# Designing a minibinder against a staphylococcal integrase domain protein

The target is a phage integrase SAM-like domain-containing protein from Staphylococcus.

Target sequence: MPVKKQGNKWRYDFVVNGKRYRKSGFTKKVDATIAMNEAFEKANKGFAPDDKTPFIKYFNSWIEIHKEPYLTPKSVKTYYNAKNVFEEHLGNLPLKDLTKTKYQELINSYASTRTTESVRKLNYCLRSAIQDALHEGIIYKDPTYKVNIKGAVKEQPEEDKFMQLEYFYELKNMRKVKINYLTYLYI

Starting binder: SEIEKIRDMMYYMRAKLYQAKDDDKALEEVVQSPEFKSRLKELKKRVKKAGLDEDILEVIDLIEEAIKDKDNPRKVRILFRSLVTLFMESQ

Predicted structure:
């Protein structure tokens, strides 16, 4: 978890085992980073989170901690729907067993009955948590790297695309301004 | 790519350090092992060649110093996690 710049200084703010660890006022990024990881070492007693943990358990906790407090209920529901899709296809697969091949198989299976945009939405939600697992050292390799996405169902008429724009708008949640949806593809 | 190789080396080495959990003797065996020292030397070489941020090299130097001075092995693990954090931030 990277440190954050606050004015001309640096800070860290993280949660481990339900307890929050934060400190600010570091003049150098390196010093803030070392201090953060010292605090992590003490809090975790040298434990990395167990990579035998099922992905859906990790993902559920990740949503509760990192998304639910900061997003609208509608936007949060999108993440819980992604969890349900993962569970339907891969069940309680441990994080350590989530390979590039298994991830691609999940995407292909979902894509067989969905539009490309629906599959990109699923991938976005899942990849966000997987990237954090990589950063935290829970997993060693990125199973989402260069995933191939192509939906089997044609895109719907423009009326249905308002739902896609509404979803993207809600994911950005801090922007309540009108944005041209043709240029608005990524948070 | 060279960045992906550096990333994989860092992730592998970090995983080895964390396999020791709270067993300081096991952690000391890893940090002082010829394998870990050799991988750290190779990592430093690749980081220099790739032209990565000076902060990354600074932390590698701190790790090498801690290993040479036989400091608390938890300090090595803390510094290595910090190395990975700075690397990932730079990407």
């Amino acid at each position: 978890m990277p440190v954050k710049k606050q004015g001309n200084k640096w800070r860290y703010d993280f949660v481990v085992n339900g307890k929050r660890y934060r400190k600010s006022g570091f003049t150098k990024k390196v010093d803030a980073t070392i201090a953060m990881n010292e605090a992590f070492e003490k809090a975790n007693k040298g434990f990395a989170p167990d990579d035998k943990t099922p992905f859906i358990k990790y993902f559920n906790s990740w949503i509760e901690i990192h998304k639910e407090p900061y997003l609208t209920p509608k936007s949060v529901k999108t993440y819980y729907n992604a969890k349900n899709v993962f569970e339907e296809h891969l069940g309680n697969l441990p994080l350590k067993d989530l390979t590039k091949t298994k991830y691609q198989e999940l995407i292909n299976s979902y894509a067989s009955t969905r539009t490309t945009e629906s599959v990109r939405k699923l991938n976005y939600c899942l990849r966000s948590a997987i990237q954090d697992a990589l950063h935290e050292g829970i997993i060693y390799k990125d199973p989402t790297y260069k995933v191939n996405i192509k939906g089997a169902v044609k895109e719907q008429p423009e009326e249905d695309k308002f739902m896609q724009l509404e979803y993207f708008y809600e994911l950005k949640n801090m922007r309540k301004v009108k944005i041209n949806y043709l240029t608005y593809l990524y948070i | 790519s060279e960045i992906e190789k550096i990333r994989d080396m860092m992730y592998y080495m970090r995983a080895k350090l964390y396999q020791a959990k709270d067993d300081d003797k096991a952690l000391e065996e890893v940090v002082q092992s010829p394998e870990f020292k050799s991988r750290l030397k190779e990592l430093k070489k690749r980081v220099k060649k790739a032209g990565l941020d000076e902060d990354i090299l600074e932390v590698i130097d701190l790790i090498e110093e801690a290993i040479k001075d036989k400091d608390n092995p938890r300090k090595v693990r803390i510094l290595f996690r910090s190395l990975v954090t700075l690397f990932m931030e730079s990407q």

All structures and binding outcomes here are model predictions, and experiments could show something different.

## Step 1: Met10Gln and Lys21Arg

Q: True or false: swapping in Met10Gln and Lys21Arg costs the starting binder some of its binding.

A: False; it is predicted to gain binding. In the binder's helix 1, Lys21 rests against target Phe47, whereas Arg21 hydrogen-bonds to the backbone of target Ala48. Binder Tyr18 also gains a backbone hydrogen bond to target Pro49. Position 10 has no steady target contact either way, so arginine is the likelier contributor, though neither swap is tested alone. Both carry forward as the running best.

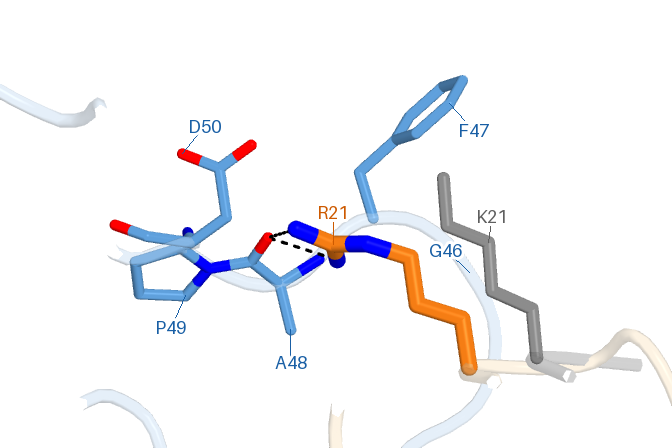
Lys21Arg near target Phe47, Ala48 and Pro49, with the old side chain gray, the new one orange and target residues blue. Each close-up shows one of several predicted models, with close polar atoms joined by dashes; the discussion ignores those that don't recur across predictions.

## Step 2: Asp22Gly

Q: How does Asp22Gly look for binding?

A: Very poor; predicted binding deteriorates sharply. Asp22, in a binder loop, only grazes target Lys45, and glycine makes no lasting contact. Binder Arg14 and Tyr18 both lose their contacts with target Glu136. Glycine's flexibility may unsettle the neighboring helix. The swap is dropped.

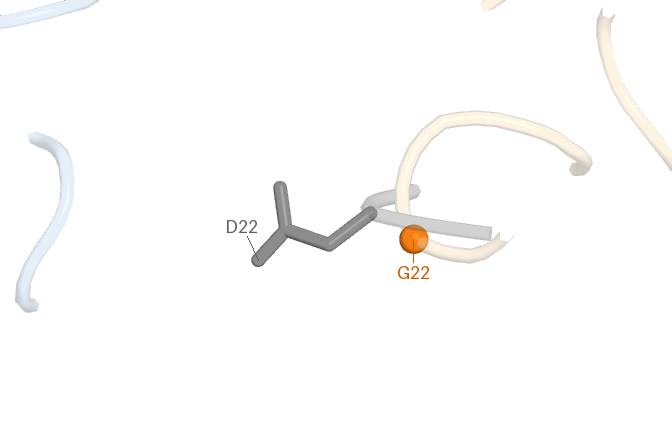
Asp22Gly, with the old binder overlaid on the new pose and no target residue close enough to draw.

## Step 3: Arg21Val and Leu79His

Q: Does the variant with Arg21Val and Leu79His hold the target more tightly?

A: Seemingly not; its modelled grip loosens. Val21 touches target Phe47, but its side chain cannot replace arginine's hydrogen bond to target Ala48. In the binder's helix 5, His79 meets target Ile34 as leucine does, but is more polar. Either change could be responsible, and neither is kept.

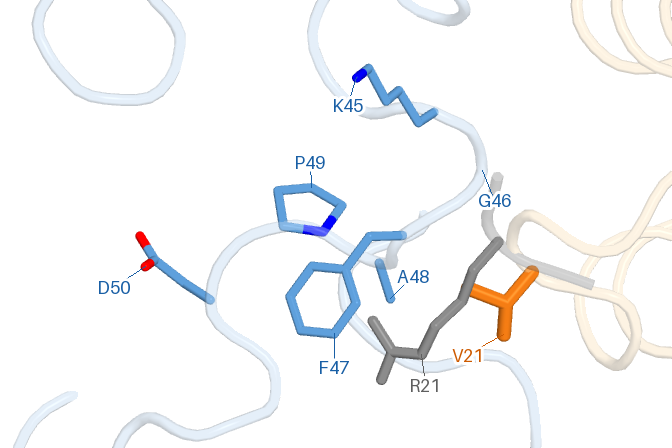
Arg21Val beside target Phe47, Ala48 and Pro49.

## Step 4: Arg14Pro and Thr85Ile

Q: What's the binding outcome of Arg14Pro with Thr85Ile?

A: A predicted reduction. Pro14 gives up a hydrogen bond to the backbone of target Glu136 and may distort helix 1. In helix 5, Ile85 still touches target Thr33 but lacks threonine's hydroxyl, losing hydrogen bonds to target Asn37 and His135. The binder shifts position. The two effects cannot be separated, and the running best stands.

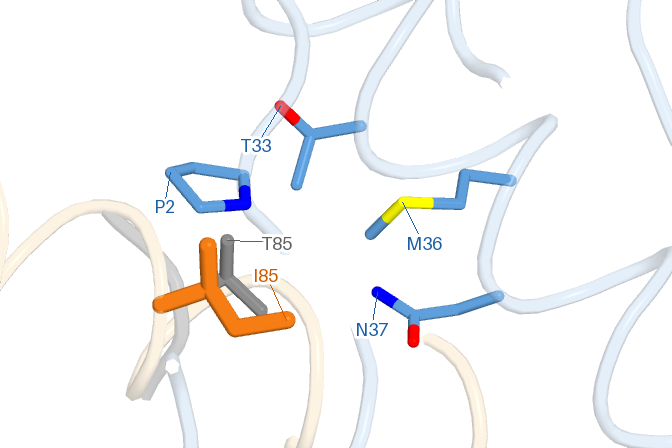
Thr85Ile near target Thr33, Met36 and Asn37, with the old binder overlaid on the new pose.

## Step 5: Arg74Gln

Q: I only have budget for variants that improve binding. Does Arg74Gln qualify?

A: It doesn't; computed binding goes down. Arg74 in helix 5 forms a salt bridge with target Glu41, while neutral glutamine finds no steady partner. Losing the charge pair probably outweighs the contacts gained elsewhere, and arginine stays.

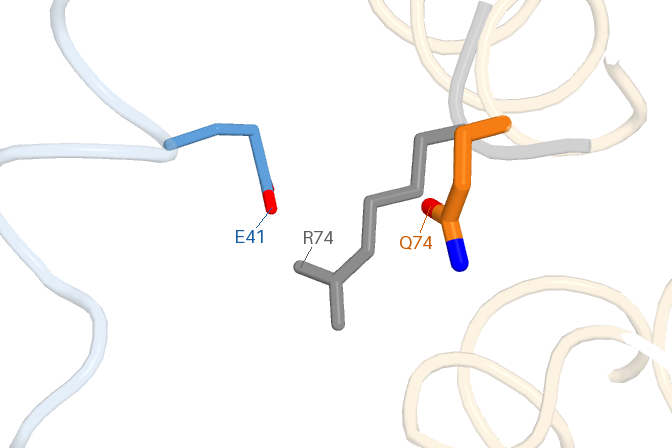
Arg74Gln beside target Glu41.

## Step 6: Ala15Val and Arg77Gln

Q: True or false: Ala15Val with Arg77Gln costs the binder some of its binding.

A: True, and the predicted loss is large. In helix 1, Ala15 lies against target Tyr140, a contact valine loses. In helix 5, Gln77 keeps only a hydrogen bond to target Glu41 where arginine makes a salt bridge. The pose also moves. Extra bulk, lost charge or both may be responsible, and the pair is discarded.

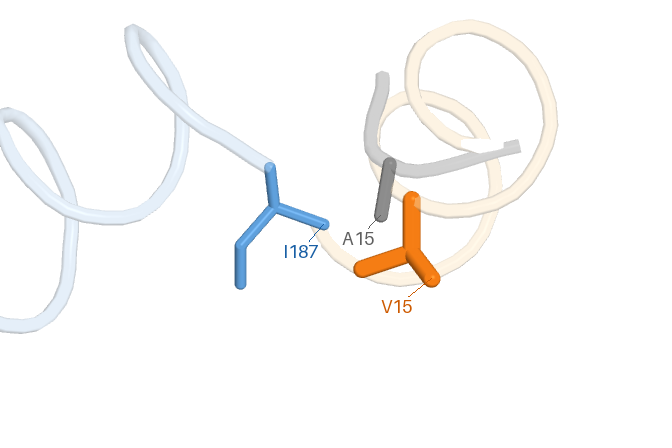
Ala15Val with target Ile187, the old binder superimposed on the new pose.

## Step 7: Arg14Asn

Q: How does Arg14Asn look for binding?

A: Promising: predicted binding improves. This helix 1 position trades a hydrogen bond to the target backbone at Glu136 for one at His135, and binder Arg77 gains a salt bridge with target Glu136. The shorter polar side chain may satisfy the backbone while leaving room for that bridge. Asn14 joins the running best.

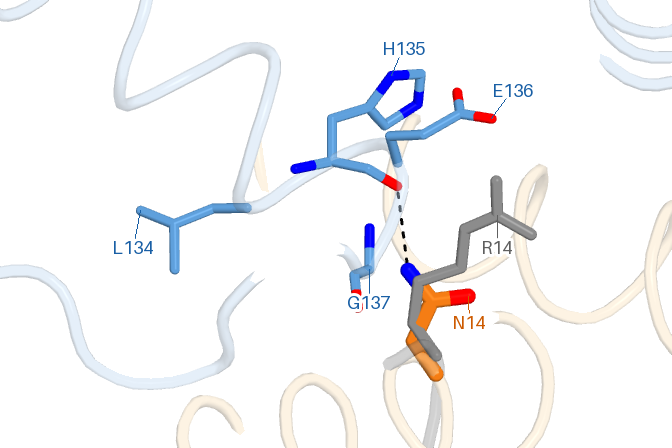
Arg14Asn beside target Leu134, His135, Glu136 and Gly137.

## Step 8: Asp55Ser

Q: Does the Asp55Ser variant hold on to the target more tightly?

A: Seemingly not; its modelled grip stays similar. Asp55 in helix 4 leans on target Val30, which serine only brushes. A nonpolar valine offers the charge no partner, so this contact probably contributes little. The running best keeps Asp55.

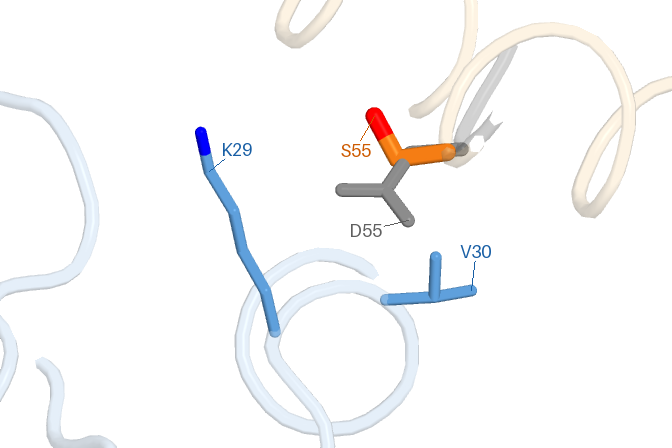
Asp55Ser near target Lys29 and Val30.

## Step 9: Glu89Ile

Q: What's the binding outcome of Glu89Ile?

A: A large predicted reduction. Glu89 in helix 5 sits against target Pro2 and forms a salt bridge with target Lys29. Isoleucine loses both and scarcely reaches target Val3, suggesting that this spot needs a negative charge. Glutamate stays.

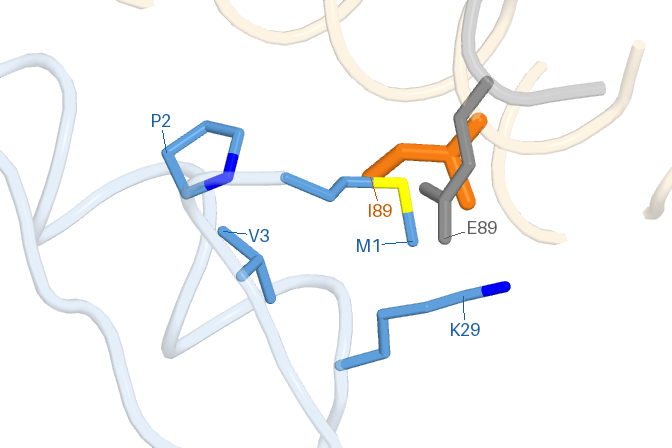
Glu89Ile near target Pro2, Val3 and Lys29.

## Step 10: Lys45Arg

Q: My budget covers only variants that improve binding. Does Lys45Arg qualify?

A: It doesn't; computed binding is flat. At this position in the binder's helix 3, neither side chain steadily contacts the target, and the charge is unchanged. The swap is not kept.

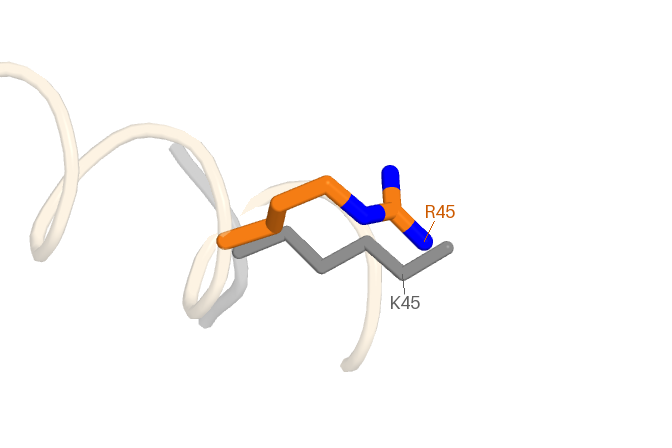
Lys45Arg on the binder, with no target residue near enough to draw.

## Step 11: Tyr12Phe and Ala15Ile

Q: True or false: Tyr12Phe with Ala15Ile costs the binder some of its binding.

A: True; predicted binding falls steeply. Tyr12 and Ala15 in helix 1 both rest on target Tyr140. Ile15 keeps that contact, but Phe12 loses it. The binder shifts, and its Glu4 loses a hydrogen bond to target Tyr145. As in step 6, a larger residue at position 15 may crowd the fit, though the missing tyrosine hydroxyl could also matter. Neither swap carries forward.

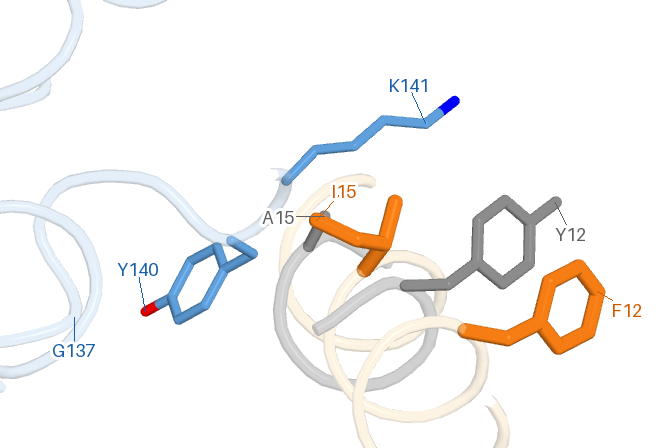
Tyr12Phe and Ala15Ile near target Gly137, Tyr140 and Lys141.

## Step 12: Gln19Arg

Q: How does Gln19Arg look for binding?

A: Unremarkable, with predicted binding about the same. Gln19 in helix 1 has no stable target partner, whereas arginine forms a salt bridge with target Asp51. Meanwhile, binder Ile78 loses contact with target Glu41. The changes may cancel, or the bridge may be worth little. The running best is unchanged.

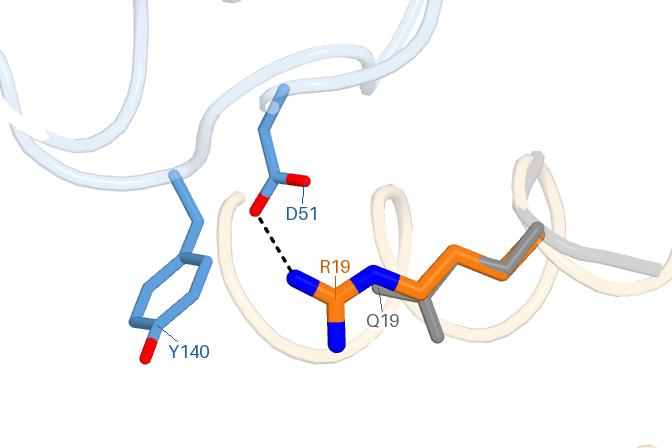
Gln19Arg with target Asp51 and Tyr140.

## Step 13: Met88Phe

Q: Does the Met88Phe variant hold the target more tightly?

A: Seemingly yes, according to the prediction. Met88 in helix 5 touches target Gln131 and His135, while phenylalanine keeps only His135. Binder Tyr11 also gains contact with that histidine, although binder Arg81 and Thr85 lose hydrogen bonds to target Asn37 and His135, respectively. A rigid aromatic ring may fit against the histidine better than flexible methionine. Phe88 enters the running best.

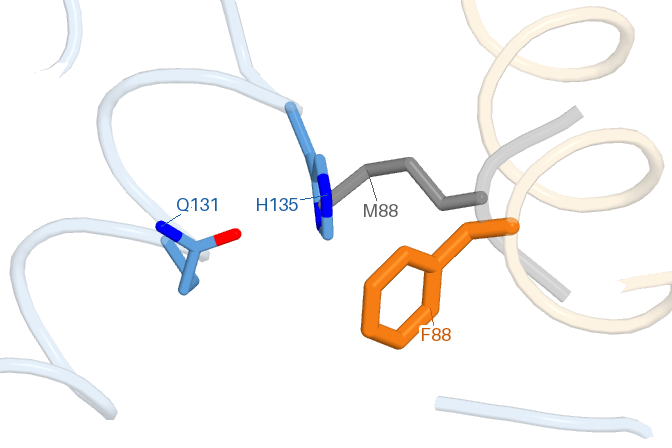
Met88Phe beside target Gln131 and His135.

## Step 14: Arg21Leu

Q: What's the binding outcome of Arg21Leu?

A: A large reduction in modelled binding. Leucine barely reaches target Ala48 and cannot reproduce arginine's hydrogen bond to its backbone. Binder Arg77 also loses its salt bridge with target Glu136. Together with step 3, this suggests that position 21 in helix 1 favors a long hydrogen-bond donor. Arginine remains.

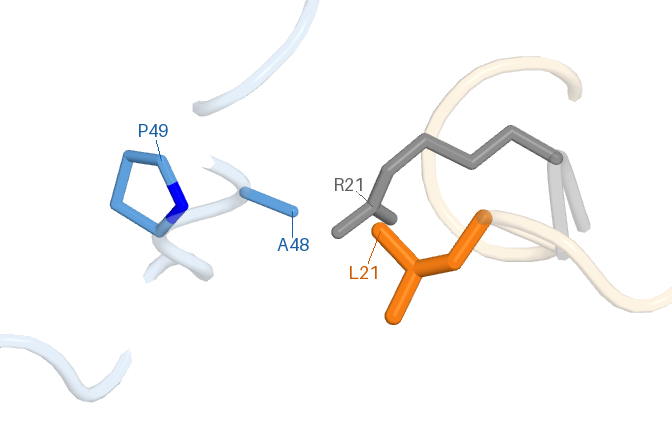
Arg21Leu near target Ala48 and Pro49.

## Step 15: Glu4Ile and Leu86Lys

Q: I can only afford variants that improve binding. Does Glu4Ile with Leu86Lys qualify?

A: It doesn't; predicted binding drops sharply. In helix 1, Ile4 still touches target Tyr145 but loses glutamate's hydrogen bond to it. In helix 5, Leu86 nestles among target Lys29, Val30 and Thr33, whereas lysine, in a shifted pose, only skims target Ile187. Binder Glu58 also loses its salt bridge with target Lys28. Repulsion from target Lys29 is plausible, but neither swap is isolated. Both are dropped.

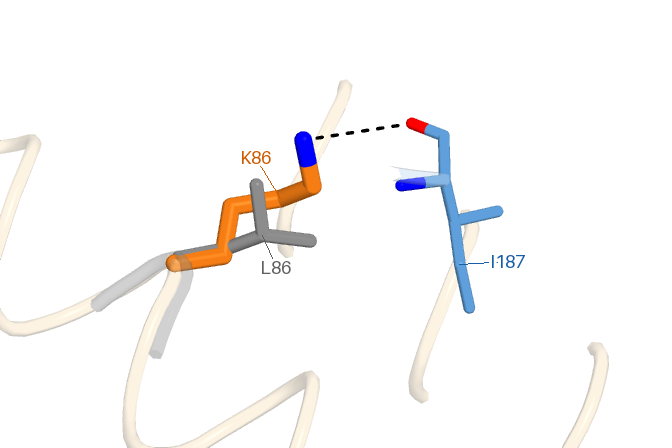
Leu86Lys with target Ile187, the old binder overlaid on the new pose.

## The design with Met10Gln, Arg14Asn, Lys21Arg and Met88Phe

The overall best comes from step 13 and is predicted to bind far better than the start, with a confidently modelled interface.

Final binder: SEIEKIRDMQYYMNAKLYQARDDDKALEEVVQSPEFKSRLKELKKRVKKAGLDEDILEVIDLIEEAIKDKDNPRKVRILFRSLVTLFFESQ

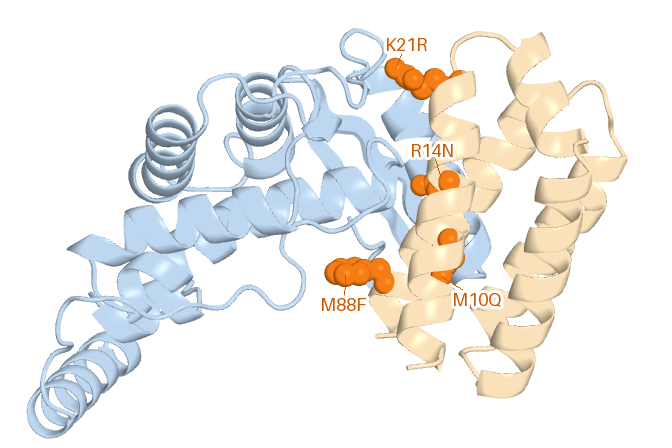
The final complex, with the target pale blue, the binder pale orange and side chains that differ from the start as orange spheres.

## What this target wants from a binder

On binder helix 1, the predictions favor side chains that hydrogen-bond to the target's backbone: Asn14 to His135 and Glu136, Tyr18 to Pro49, and Arg21 to Ala48. Binder Tyr11, Tyr12 and a small Ala15 cover target Tyr140, while binder Glu4 bonds to target Tyr145.

On helix 5, they favor complementary charges: Arg77 and Arg81 toward the target's acidic Glu41 and Glu136, and Glu89 toward target Lys29. Binder Arg74 is also worth keeping, although its salt bridge is not among the final contacts. Binder Ser82 and Thr85 offer hydroxyls to target Asn37, nonpolar Leu86 sits by target Val30, and aromatic Phe88 meets target His135. From helix 4, Glu58 pairs with target Lys28.

The predictions disfavor a nonpolar residue at binder position 21, glycine at 22, and removing the charge at 74 or 89. Proline at 14, bulk at 15, glutamine at 77 and lysine at 86 also look risky, though each appears only alongside another swap.